The binding site on this bacterial Knr4/Smi1-like domain-containing protein posed a mixed chemical problem. Its helices and loops placed nonpolar side chains among acidic ones, so a binder had to cover greasy surface without stranding charged and polar groups away from water. A series of nanobody variants was compared at this site, each differing by one mutation from the best design so far. All structures and effects on binding described here were predicted by computation, and none was measured in a laboratory.

Target sequence: MLSSKVIEFCQGKGWWHENVPKEYEEALKKLNIDLQSDFAQFYLHADDGPTFYSRHQEIYQICWVMENTVYLEDMTVAQLTLGLPEAYIPLDSFEGEGGFFYNRQTGEVVLVELGESIELFLNGESRPEWPDFNTFLEWYFELKEEKAI

Starting nanobody: EVQLVESGGGVVQPGRSLRLSCAASGFAFKYYAMHWVRQAPGKGLEWIGNILRGGITDYNPSLKSLVTISRDDSTNTLYLQMNSLRAEDTAIYYCARHGFGISSSGHVLDRLDSWGKGTLVTVSS

Folding the sequences together gives this model.
Amino acid sequence: MLSSKVIEFCQGKGWWHENVPKEYEEALKKLNIDLQSDFAQFYLHADDGPTFYSRHQEIYQICWVMENTVYLEDMTVAQLTLGLPEAYIPLDSFEGEGGFFYNRQTGEVVLVELGESIELFLNGESRPEWPDFNTFLEWYFELKEEKAI
Amino acid sequence: EVQLVESGGGVVQPGRSLRLSCAASGFAFKYYAMHWVRQAPGKGLEWIGNILRGGITDYNPSLKSLVTISRDDSTNTLYLQMNSLRAEDTAIYYCARHGFGISSSGHVLDRLDSWGKGTLVTVSS
């Protein structure tokens, strides 16, 4: 289930829409994304145009880019050039020679950075920084833990 | 401060061969797909081909028999070998880097995020 913190944050920004465009559902199906996943719940309902912005970084509204760009071709080039398994899809434009990737099979998010870091990742010697998409989004949008002080 | 600097252009006789170089700096060259593109006088840009990480190449079908793209990741250098040059191969030749960003069109040239200034090749008797 998508994090309630994320939903409330999006609602507060005016990004959350109850009506889901059919094109967004079709985009996620073309990406082989489970429509019941937290990933799908976020991208079907949250929309601030082509990207979201936090932490001085943009991440895609992936459904928008699927409809308005050649994302699938760009995804394939990134996978081939970086040596990534097909399950990993880009979440951003890879600025600064690094970017976030979502694993469609495991639900994890990783930061891929060129140099030693990517080599360790490809050899199976590093762990994903975010075990699921909720954890990634709560980090990305700087949402505080409920155990507050 | 991505920089791409082409060299090796000049005047060459028809039927000869020529190798162009592209010196890359300011980025992790070995991880990027790289392209060659040319522009003949009064014409539009023409994609020649690319080379991916690991040396996989793809070429414009009309030029495939005449060109070979290679790379040397230890020196951050991209190469274009051209054989059996003809007058119609007279052009400015550019090297370009394939970006990881999104593209609004399917045109390969829109995916190239950094370009050199080009090197002129003139094929003349």

Residues are numbered sequentially along each chain, not by an antibody scheme. In the starting model, the binder's CDR1 loop lay against target E97 and the stretch from L114 to E119, CDR2 met target L80 to L82, and CDR3 reached from target Y60 to F94.

## Step 1: S103Y

S103Y, in CDR3, was predicted to be harmless but no real help, and serine was kept. Both residues used their backbone to hydrogen-bond with target D74 and the backbone of target V70. The added ring found no partner, which suggested that this position worked mainly through its main chain.

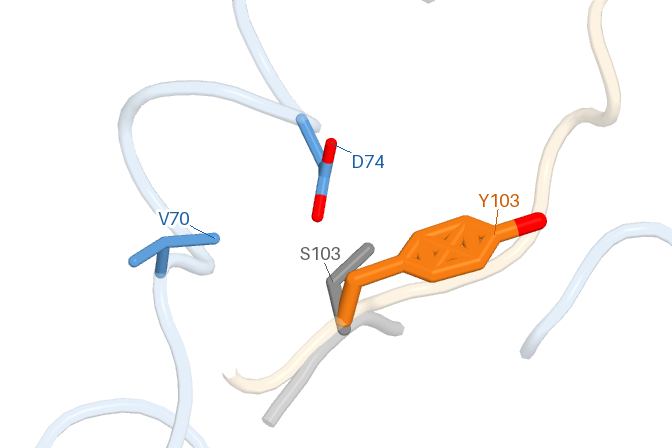
S103Y near target V70 and D74, with the old side chain in gray, the new one in orange and the target's residues in blue. The close-ups each come from a single predicted structure, whose polar contacts are dashed; the description keeps to bonds found in a majority of the models.

## Step 2: Y31F

The CDR1 mutation Y31F ranked worse than the starting design and was dropped. Tyrosine had rested against target L114, G115 and I118 while hydrogen-bonding to E119 and the G115 backbone. Phenylalanine lacks the hydroxyl suited to such bonds, but the variant could not be placed reliably on the target, so its contacts were unknown.

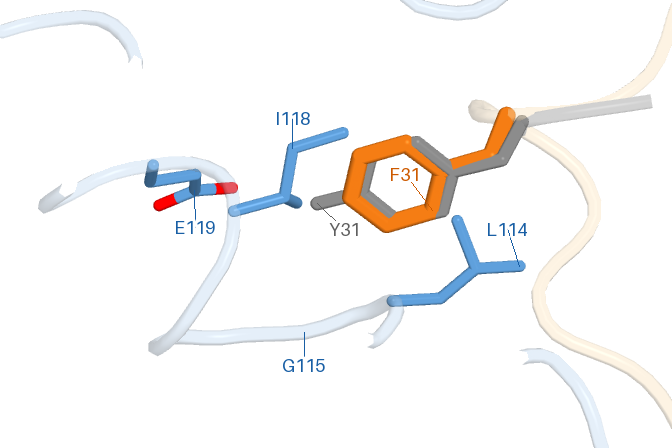
Y31F beside target L114, G115, I118 and E119.

## Step 3: F100M

F100M, in CDR3, was predicted to destabilize the complex, so phenylalanine stayed. Its ring had been seated among target A78, T81, L82 and F94. The methionine variant gave no dependable binding geometry. A flexible chain plausibly covered this largely nonpolar patch less well than a broad, rigid ring.

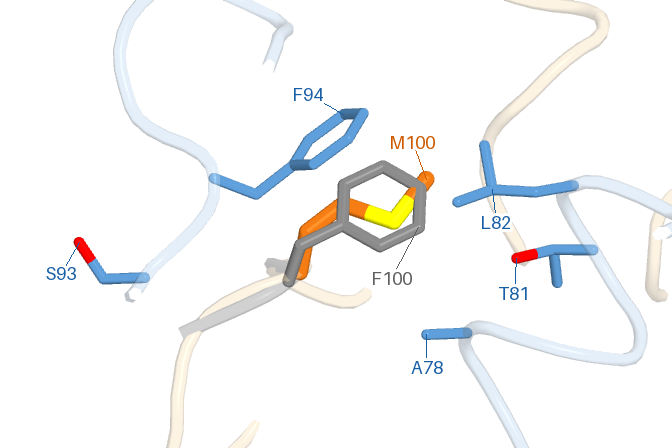
F100M with target A78, T81, L82, S93 and F94.

## Step 4: I102V

I102V, also in CDR3, was predicted to be helpful and gave the best design so far. Although shorter by one carbon, valine kept the contacts with target Y60, V65 and T69 and added Y71, perhaps because it let the loop settle differently. The gain came despite losses elsewhere: binder K30 gave up its salt bridge with target E119, and binder L52 its contact with target L80.

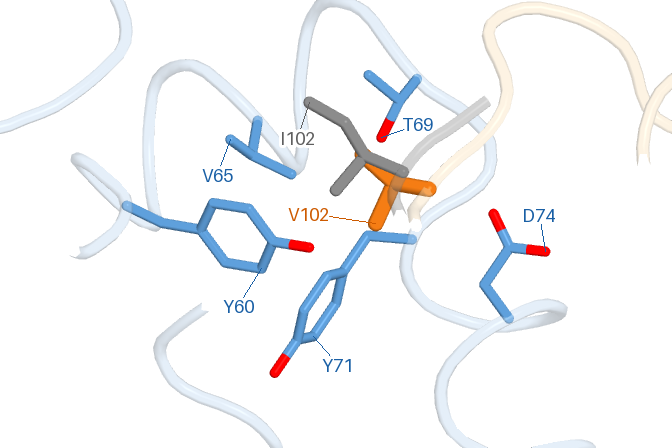
I102V among target Y60, V65, T69, Y71 and D74.

## Step 5: Y31F

Y31F, now made alongside V102, again ranked worse and was not retained. This time the ring could be located, still lying against target L114 and I118. It no longer touched target G115, and the hydrogen bonds to that residue's backbone and to E119 were gone. Removing the hydroxyl thus appeared to cost polar contacts while supplying nothing in return.

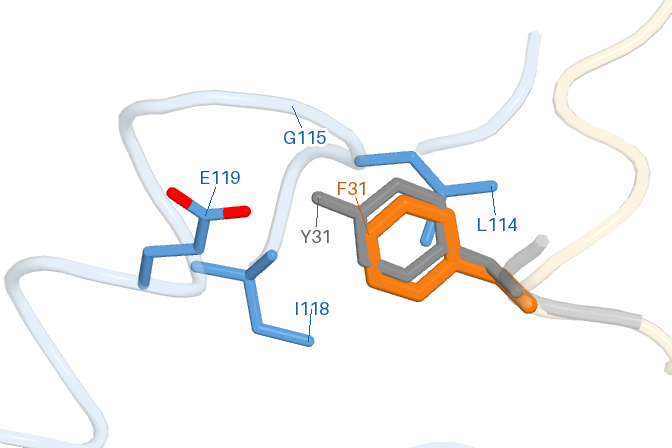
Y31F in the V102 design, with target L114, G115, I118 and E119.

## Step 6: Y31T

Y31T was predicted to be severely damaging, and tyrosine remained. No trustworthy arrangement of the complex emerged. Threonine has a hydroxyl, but carries it close to the backbone, and was probably too short either to reach tyrosine's hydrogen-bond partners or to cover target L114 and I118.

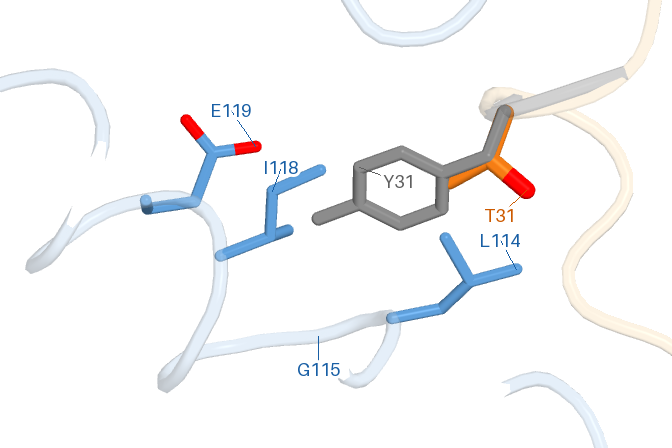
Y31T laid onto the earlier design's pose, with target L114, G115, I118 and E119.

## Step 7: R53Q

In CDR2, R53Q was predicted to be tolerated, leaving the ranking about level, and arginine was kept. Arginine had formed a salt bridge with target E119 and a hydrogen bond to the backbone of target L82. Glutamine bonded to the backbone of target T81 instead, while binder K30 regained its salt bridge with E119. These exchanges may have roughly cancelled.

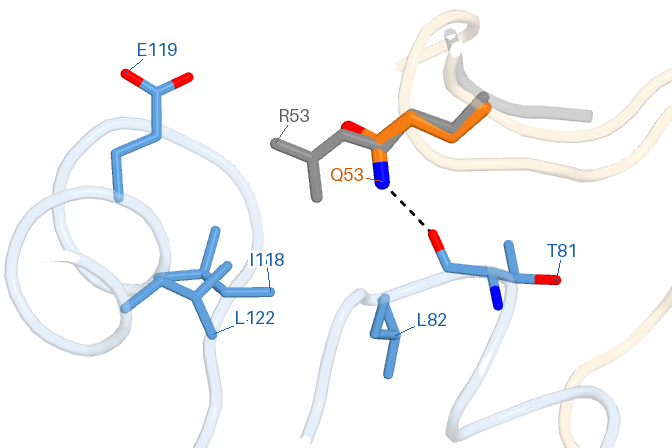
R53Q near target T81, L82, I118, E119 and L122.

## Step 8: Y31M

Y31M ranked far worse than the best design so far and was discarded. Its position on the target was too uncertain for contacts to be assigned. Methionine is longer than threonine and largely nonpolar, so the result suggested that these properties could not replace tyrosine's flat ring and hydroxyl.

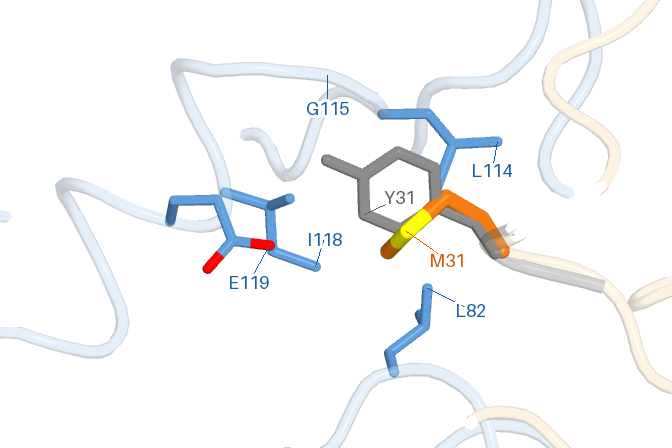
Y31M with target L82, L114, G115, I118 and E119.

## Step 9: R53L

R53L was predicted to destabilize the complex greatly and was rejected. Leucine leaned on target T81 and L82 but made neither arginine's hydrogen bond nor its salt bridge. Binder K30 again paired with target E119, as it had in the tolerated glutamine variant. The likeliest difference was therefore that arginine and glutamine could donate a hydrogen bond to the target backbone, whereas leucine's side chain could not.

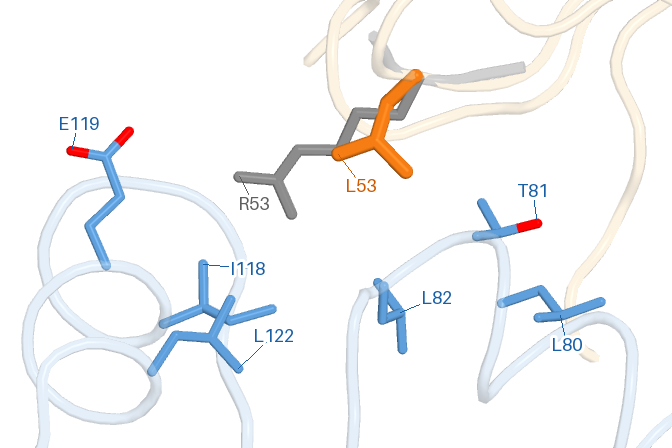
R53L near target L80, T81, L82, I118, E119 and L122.

## Step 10: L52I

The neighboring CDR2 mutation L52I was predicted to be advantageous and was carried forward with V102. Leucine had no persistent contact with the target at this stage, whereas isoleucine sat against target L80 and T81. Because the two residues are isomers, the gain probably reflected shape, with a branch nearer the backbone fitting this part of the helix more closely.

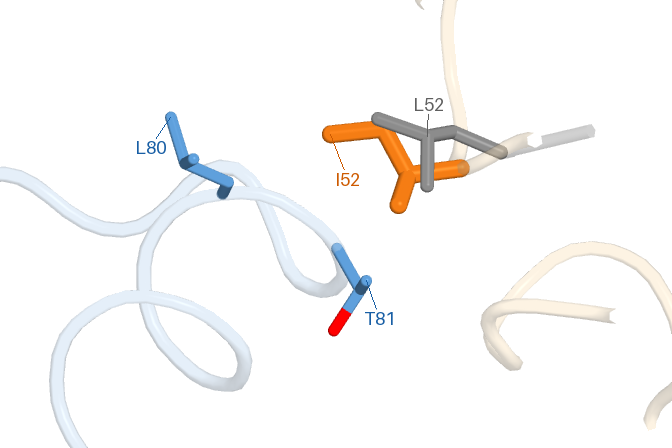
L52I beside target L80 and T81.

## Step 11: Y31W

Y31W was predicted to stabilize the complex and joined the best design so far. In the preceding model, tyrosine had touched target L114, G115 and I118 and hydrogen-bonded to E119. Tryptophan lost that bond and the G115 contact, but spread across target L82, L114, I118, E119 and L122. Binder R53 also gained a hydrogen bond to the backbone of target T81. The larger ring system apparently buried enough surface to outweigh the missing hydroxyl, which phenylalanine had not done.

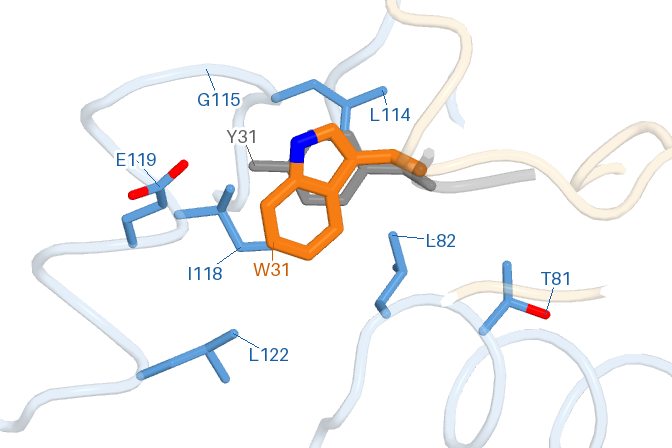
Y31W among target T81, L82, L114, G115, I118, E119 and L122.

## Step 12: A33L

A33L, in CDR1, ranked better and was adopted. Alanine had only grazed target T81, and leucine made similarly faint contact with V77 and T81. The larger side chain may have filled spare space or supported the binder's loops, but the contacts did not explain the gain.

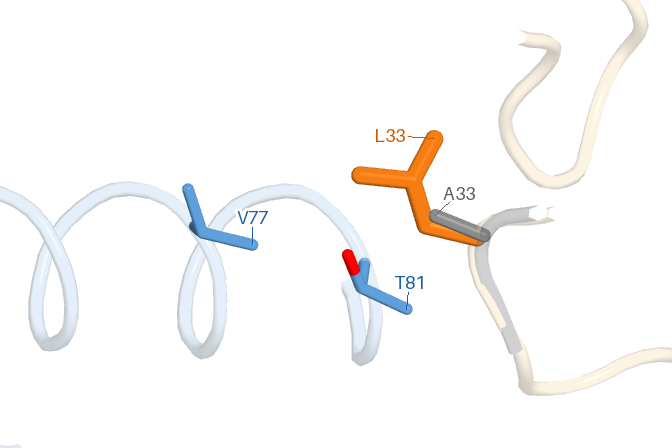
A33L near target V77 and T81.

## Step 13: V102Y

V102Y was predicted to be harmful, so valine stayed. Tyrosine still met target Y60, V65 and T69 but lost Y71, and binder F100 lost its contact with target T81. The bulky ring may have shifted CDR3. Of the residues compared here, valine was the smallest and the only one to lie against Y71.

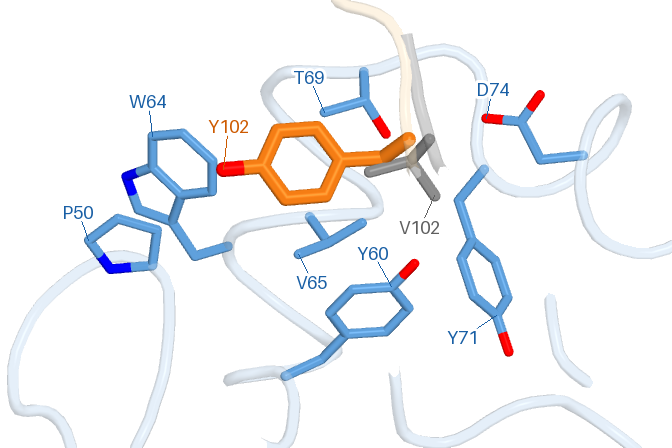
V102Y with target P50, Y60, W64, V65, T69, Y71 and D74.

## Step 14: L33Q

With L33Q the design ranked worse, and leucine was retained. Both side chains merely brushed target V77 and T81, so the contacts again offered no explanation. Leucine's advantage over both small alanine and polar glutamine was consistent with a preference for nonpolar bulk.

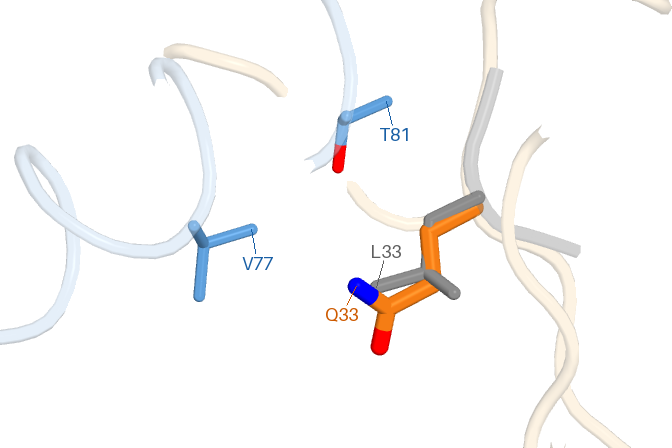
L33Q beside target V77 and T81.

## Step 15: W31M

W31M was predicted to be highly damaging and was not kept. Methionine preserved the contacts with target L82, L114 and I118 but lost those with E119 and L122. As in step 8, a slender, flexible chain seemed a poor substitute for a broad aromatic surface.

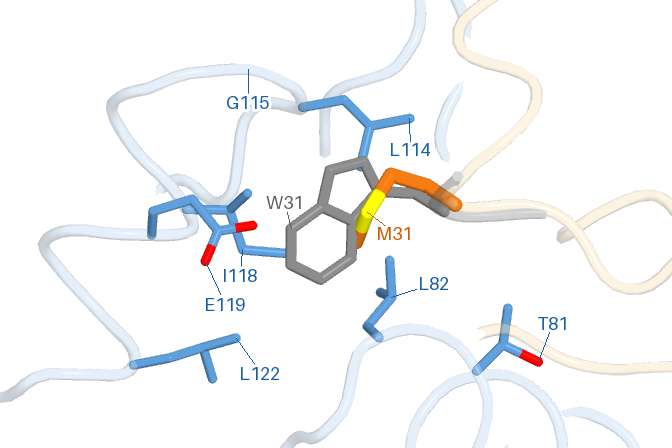
W31M among target T81, L82, L114, G115, I118, E119 and L122.

## The resulting design and the target's preferences

The best design overall carried Y31W+A33L+L52I+I102V. It ranked far better than the starting nanobody, and its interface was predicted with confidence.

Final sequence: EVQLVESGGGVVQPGRSLRLSCAASGFAFKWYLMHWVRQAPGKGLEWIGNIIRGGITDYNPSLKSLVTISRDDSTNTLYLQMNSLRAEDTAIYYCARHGFGVSSSGHVLDRLDSWGKGTLVTVSS

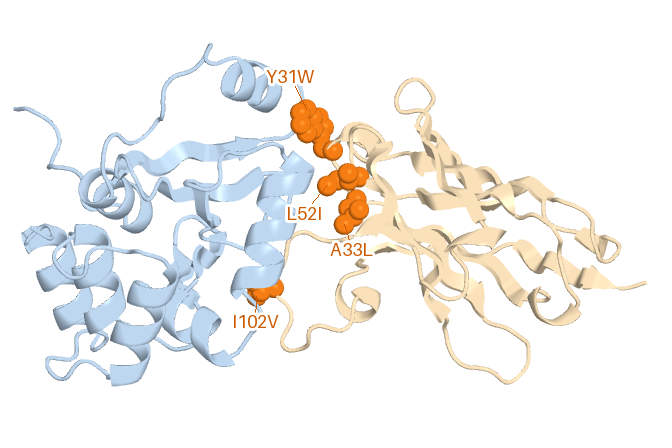
The whole final complex, with the target in pale blue, the binder in pale orange and the side chains that differ from the start as orange spheres.

The predictions favored an interface carried by aromatic residues at binder positions 31 and 100. Tryptophan ranked best at 31, covering target L82 and the surface from L114 to L122, with tyrosine next. Phenylalanine was preferred at 100, against target A78, T81, L82 and F94. Around them, aliphatic residues of particular shapes ranked best: compact valine at 102, isoleucine at 52 and, for less clear reasons, leucine at 33.

Among the polar positions, the predictions favored a hydrogen-bond donor at binder 53, either arginine or glutamine, facing the target backbone at T81 or L82. Position 103 bonded through its main chain and accepted serine or tyrosine. In the final model, binder K30 paired with target E119, binder R111 with target E73 and D74, and binder Y32 and the A28 backbone with target E97, while binder H98 rested on target V77. None of these latter binder positions was varied, so their importance remained untested.

The predictions weighed most heavily against threonine or methionine at 31 and leucine at 53. They also disfavored phenylalanine at 31, methionine at 100, bulky tyrosine at 102 and polar glutamine at 33.